# Minibinder replacements against a lytic cellulose monooxygenase

The target is a C4-dehydrogenating lytic cellulose monooxygenase from Sordariomycetes.

Target sequence: MKITALASLAWLAVAPLVSAHYSWDKLIVNGQQRGGDWQYIRQHTRGYMPTKWEEILRPDFRCNDNALSGARTQVYTVRPGDRVAVRQAFGANSMEHPGPTQVYLSRAPGSVQSYDGSGDWFKVHQSLVCRQRGPNGFQTDAWCMWGENTIEFTVPSNIPTGEYLARYEHIALHGAHGGEAEFYYACAQLRVEGTSASSIPGPTARIPGVYGTRDPAVNFSVWNGPTRYPHIPGIAVVPGGTIRGNDDGSVGFRTITVSGGGSPPPSNPPPSTPPPPPPPPSSGGAPLYGQCGGEGWDGPRTCAQGTCREQNPWYSQCL

Starting binder: MYLDFESAEEVFAFVQRMEEQYGAKVRTRYDEKGNEWFEFEFPDGRVLYMEQDKDNPYRFRIYE

Modelled complex:
């Protein structure tokens, strides 16, 4: 009996599980799982729990807790055009928190197994909003990755041959209005072959540093009926990378490749003045659980219900 | 009642058992206040709640 037949039957027998907390331990290349759990993905010690804003400034924000070394993690060889994904651990089968996903690469100066990710990172994939939903869709299934169990990128052809960390990330936004954005991420170890570029593309960023605690993209409220997510978390996708969806779901599940050497693909232009969300049902203050303060906040600074409590310097909430 | 698990694998194994052995429909819930819980809806219409402890990610309060 062939090992492939047993593996295929095991995959078909996996029951779907809903998950609100994620960890990624399986490498998927061109739709097929490669190796076992943590074989090509740096095992970390955070389990399924997220990193929050106090921790996004630490070096372990690169590849998660206790994963600055990849010496015991193998390296998988890929080529331009390969689809390279990570799948959820623990039999989980669905991302069911609202928010964007992104993939970053960082080229190791030598072996990726000895690379701590302290160099430059560039973004090769961004997933945003794919569904135009009625009220409260941004709290749930407006997002492209809602209900998906993998994060995937396509290896671009315009990057140097060499070894890379690939950082796969989902940002869950359900608490982001309170400074409680949740970051779920892991690093795969890849060798890219079959390319001739002499330098990594830009823009680039360091991790930590790619997100600031005041960034609008990671403080966005999914509550109170937003109609668009007019942000890109961190840095723009490089030429040769991909973007799925847009800021309001008007393009559906379309994936666009950013043109090599040209301008980034157009996103929906921001409206000159976005329509405000429906006003809170109040006569002079934020609704219960609504934002009522913070540095740079230009909305209501009193509460129609509850008391305005400071959660962090950028966000106060009616509680 | 409280349940204490040793790992995420044990948490998801419990959830899978509720679905497979008892026919529960499982939903993950969260609110604007930052609370998170599982809901298990059984075929007879009963609902069991499994609320994650805010300080221990592997401890849950279970109630109807």

All structures and binding changes here come from calculation, with none measured by experiment.

## The first helix and third strand

Binder Ala8, in the first helix, rests against target Tyr48 and Phe90. How does Ala8Glu compare with the starting design, our initial reference?

Predicted affinity is lower. The variant cannot be placed reliably, but a larger, charged side chain probably fits poorly against these aromatic rings.

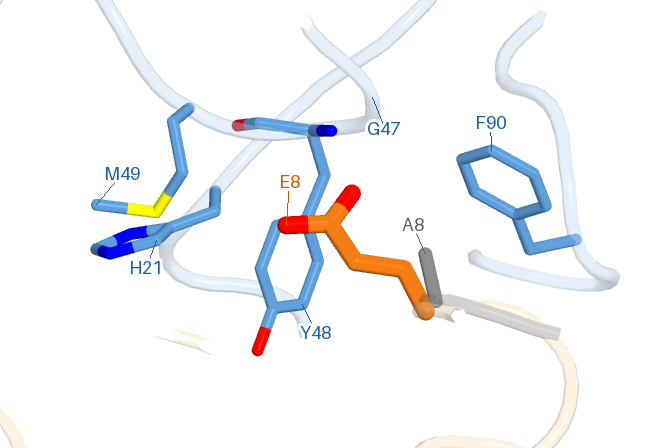
Ala8Glu overlaid on the earlier pose near target Tyr48 and Phe90, with the old side chain gray, the new one orange and target residues blue. Each close-up shows one of several predicted models, with close polar atoms joined by dashes; some don't hold up in repeat predictions, and the text doesn't count them.

Binder Glu9 touches target Phe90, while Glu36, in the third strand, hydrogen-bonds to target His97 and His174 near the like-charged Glu182. What does Glu9Asn + Glu36Met do?

The pair is disfavored by the calculation, and its placement is uncertain. Methionine cannot reproduce glutamate's hydrogen bonds, but the round does not separate the two replacements.

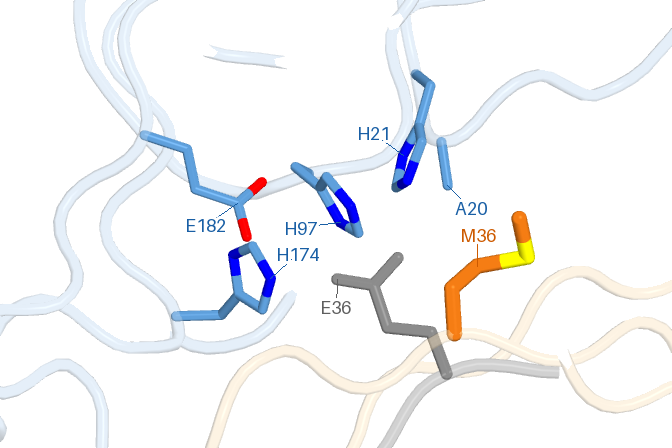
Glu36Met overlaid on the earlier pose near target His97, His174 and Glu182.

## The second strand and adjoining loop

In the second strand, binder Thr28 contacts target Ala20. What follows from Thr28Ile?

The variant is predicted to bind more tightly and becomes the reference. The binder shifts, Ile28 spans target Val18, Ser19 and Ala20, and binder Val26 also reaches Val18. A larger hydrophobic side chain seems to cover this mostly nonpolar stretch better.

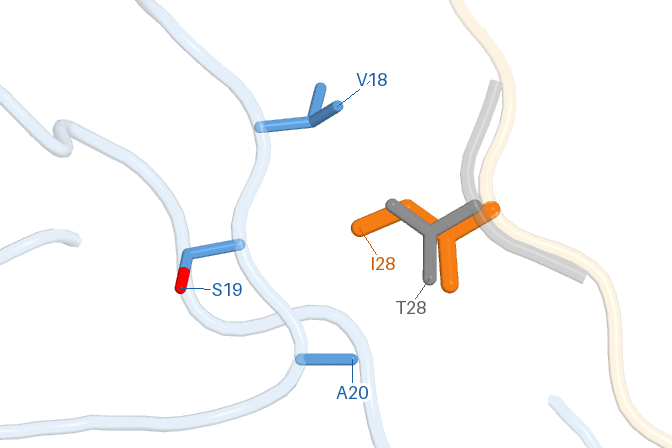
Thr28Ile beside target Val18, Ser19 and Ala20.

Binder loop residue Glu32 touches target His177 and Trp223, and its backbone hydrogen-bonds to His177. How does Glu32Pro fare?

Predicted affinity is far higher, so proline is carried forward. It retains the backbone bond and the Trp223 contact. Binder Gly34 gains a backbone bond to target His174, and binder Tyr30 switches its hydrogen bond from the backbone of target Gln139 to that of Glu96. Proline may steady the loop in this setting.

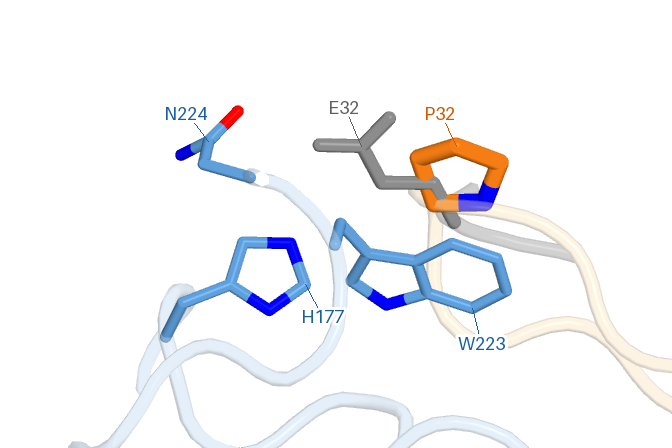
Glu32Pro beside target His177 and Trp223.

Besides bonding to Glu96, binder Tyr30 nestles among target His97, Pro98, His174 and Trp223. What happens when Tyr30Phe removes its hydroxyl?

Predicted binding is essentially unchanged, and tyrosine stays. Phe30 keeps those ring contacts and adds target Trp146, while the Glu96 bond and binder Gly34's bond disappear. The ring appears to matter more than the hydroxyl.

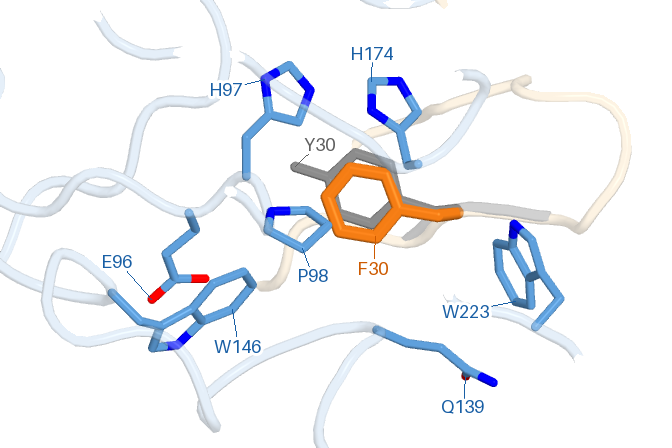
Tyr30Phe among target Glu96, His97, Pro98, Trp146, His174 and Trp223.

## Around target Pro16 to Ser19, Tyr48 and Phe90

Binder Glu19, in the first helix, grazes target Pro16 and Leu17, and binder Phe38, in the third strand, grazes Val18. What is the effect of Glu19Gln + Phe38Tyr?

Together they are predicted to boost binding, and both enter the reference. Gln19 hydrogen-bonds to the Pro16 backbone, while Tyr38 only brushes target Val18 and Ser19. Binder Tyr30 and Gln52 gain bonds to target His97 and His21 respectively, and binder Gly34 loses its bond. Glutamine's amide can donate to a backbone carbonyl, unlike charged glutamate, which may help, though neither replacement is tested alone.

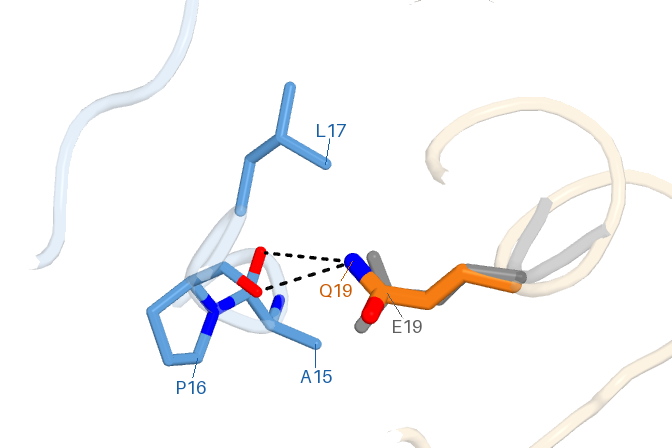
Glu19Gln beside target Ala15, Pro16 and Leu17.

Binder Ala8 still sits against target Tyr48 and Phe90. What does Ala8Ser, which adds just a hydroxyl, do?

By the model, the variant is much less likely to bind, and alanine remains. Ser8 touches both rings, though binder Gln52 loses a bond to target His21. Together with the glutamate result, this suggests that polar groups are costly to bury here.

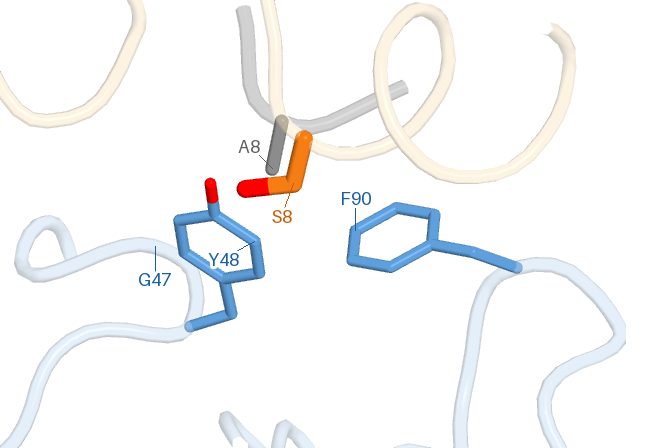
Ala8Ser beside target Gly47, Tyr48 and Phe90.

Further along the helix, binder Gln16 lies against target Leu17. Does shortening it with Gln16Asn matter?

The calculation shows no clear preference, so the reference stands. Asn16 still reaches Leu17, suggesting that either amide length serves.

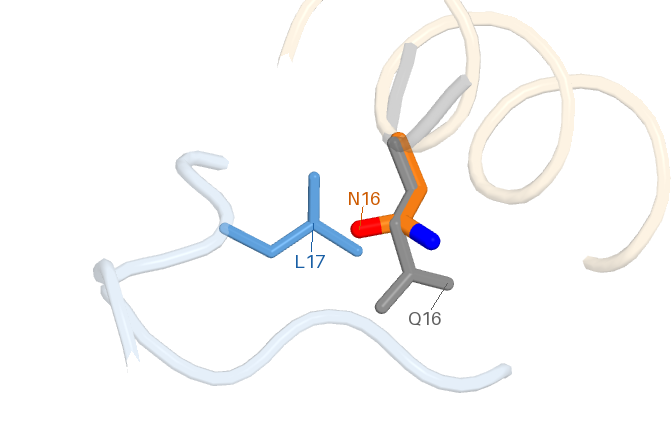
Gln16Asn beside target Leu17.

Binder Phe12 contacts target Ser19, Tyr48, Phe90 and Ala92 from the same helix. How does the flexible side chain of Phe12Met compare?

It is predicted to bind more weakly. Met12 touches target Leu17, Ser19 and Phe90 but misses Tyr48 and Ala92. Binder Gln19 loses its bond, and binder Tyr30 trades target Glu96 and His97 for Gln139. Despite a new bond from binder Tyr38 to the target Ala20 backbone, methionine seems a poorer filler than the broad ring.

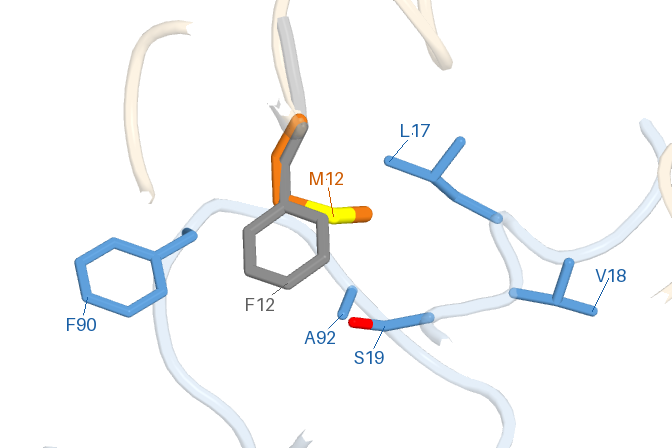
Phe12Met near target Leu17, Ser19, Phe90 and Ala92, with the old binder overlaid on the new pose.

With binder Phe12 still bridging target Ser19, Tyr48, Phe90 and Ala92, what about the branched alternative, Phe12Leu?

This is predicted to diminish binding, and phenylalanine is retained. Leu12 has the same partners as methionine, binder Tyr30 and Tyr38 rearrange similarly, and binder Glu36 loses a bond to target His21. Hydrophobicity alone appears insufficient without the ring's size and shape.

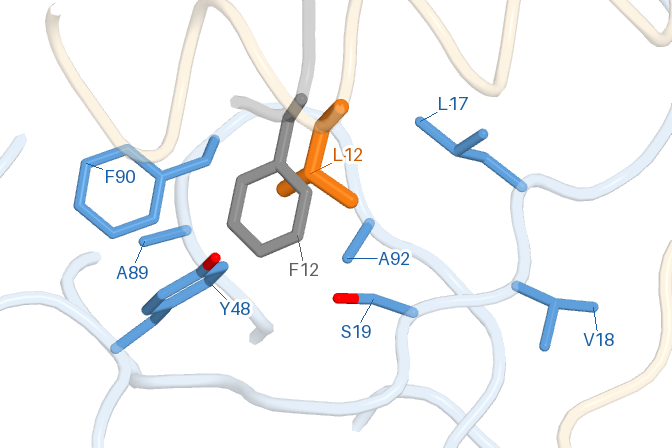
Phe12Leu near target Leu17, Ser19, Tyr48, Phe90 and Ala92.

## Around the target's histidines

Binder Pro32 leans on target Trp223 and bonds through its backbone to His177. What happens when Pro32Glu restores the original residue?

Predicted affinity is about the same, and proline stays. Glu32 keeps both interactions and adds hydrogen bonds to target Asn224 and Tyr315, while binder Lys33 reaches target Tyr289. These contacts may offset lost rigidity. Proline's earlier advantage thus seems to depend on the rest of the design.

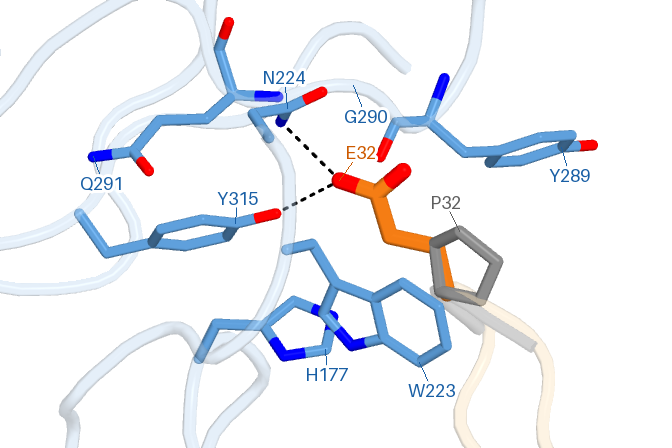
Pro32Glu near target His177, Trp223, Asn224 and Tyr315, with the old binder overlaid on the new pose.

Binder Glu36 now hydrogen-bonds to target His21, His97 and His174, yet remains close to the negative Glu182. How does Glu36Ala change the balance?

The calculation disfavors it. Ala36 makes no lasting target contact, and binder Tyr30 loses its His97 bond, although binder Gly34 regains its bond to His174. The histidine network apparently outweighs any repulsion from Glu182.

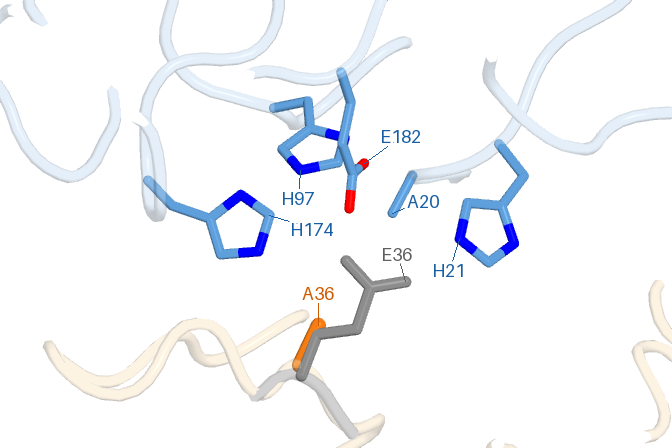
Glu36Ala near target His21, His97, His174 and Glu182.

Binder Tyr38 skims target Val18 and Ser19. In the fourth strand, binder Gln52 hydrogen-bonds to target His21 and Tyr48 and touches Met49. What comes of Tyr38Phe + Gln52Arg?

Predicted affinity is far lower. Phe38 has no consistent contact, and Arg52 bonds to His21 and Tyr48 but leaves Met49. The binder shifts, breaking Tyr30's bond to target Glu96 and Glu36's to target His174. The longer, charged arginine may displace it, but either replacement could be responsible.

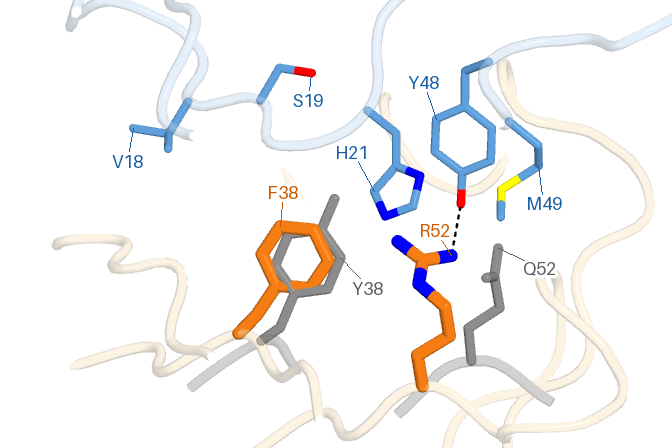
Tyr38Phe + Gln52Arg near target Val18, Ser19, His21, Tyr48 and Met49.

## Around target Phe90, Gly175 and Ala20

Binder Glu9 rests on target Phe90, and binder Gly34, in the third strand, lightly contacts target His174 and Gly175. How does Glu9Met + Gly34Tyr fare?

The variant is predicted to bind much more weakly. With no dependable placement, contacts cannot explain why. Tyrosine might crowd the space or disturb a backbone shape that glycine allows, but Met9 may also contribute.

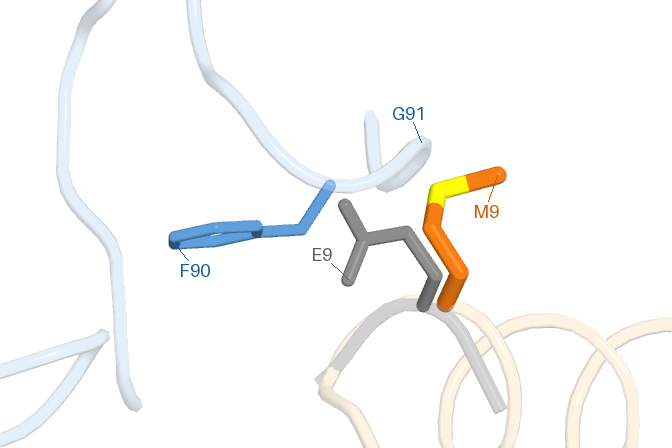
Glu9Met overlaid on the earlier pose near target Phe90 and Gly91.

Binder Ile28 covers target Val18, Ser19 and Ala20. What does the aromatic replacement Ile28Tyr do?

By the model, it is less likely to bind, so isoleucine stays. Tyr28 keeps Ala20 and reaches target His97 but abandons Val18 and Ser19. Neighboring binder Tyr30 loses its bonds to Glu96 and His97, bonding to target Gln139 instead. The long ring probably intrudes on its neighbor's site.

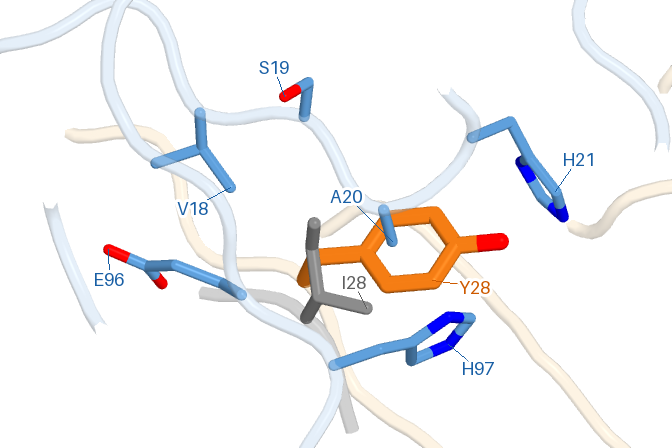
Ile28Tyr near target Val18, Ser19, Ala20, Glu96 and His97.

## What the target favors

The best design carries Glu19Gln + Thr28Ile + Glu32Pro + Phe38Tyr. It has a confidently modelled interface and far higher predicted affinity than the start.

Its sequence: MYLDFESAEEVFAFVQRMQEQYGAKVRIRYDPKGNEWYEFEFPDGRVLYMEQDKDNPYRFRIYE

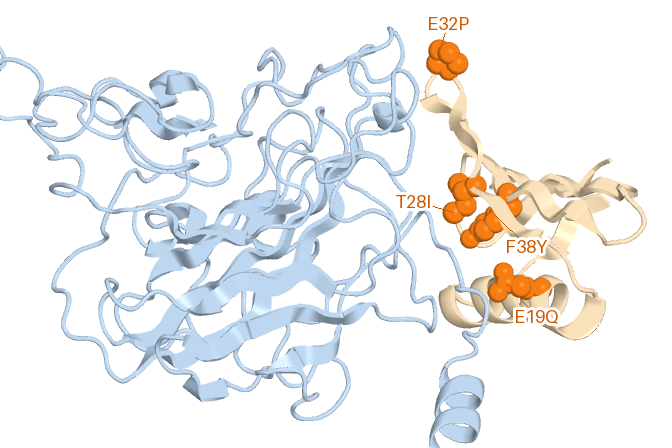
The whole final complex, with the target pale blue, the binder pale orange and side chains that differ from the start as orange spheres.

Against target Tyr48 and Phe90, the predictions favor a small nonpolar residue at binder position 8 and phenylalanine at 12. They favor isoleucine at 28 over threonine or tyrosine for covering target Val18 to Ala20. Position 30 accepts either tyrosine or phenylalanine against target His97, Pro98, His174 and Trp223, while glutamate at 36 links the target's histidines. Binder Pro32 and Glu32 perform similarly in the improved design, both bonding through the backbone to target His177. Binder Gln19 and Tyr38 are supported only as a pair, and Gln52 bridges target His21 and Tyr48.

The calculations discourage polar residues at binder position 8, methionine or leucine at 12, and removing the carboxylate at 36. Replacements at 9, 34 and 52 were disfavored only in combinations, so their individual requirements remain uncertain.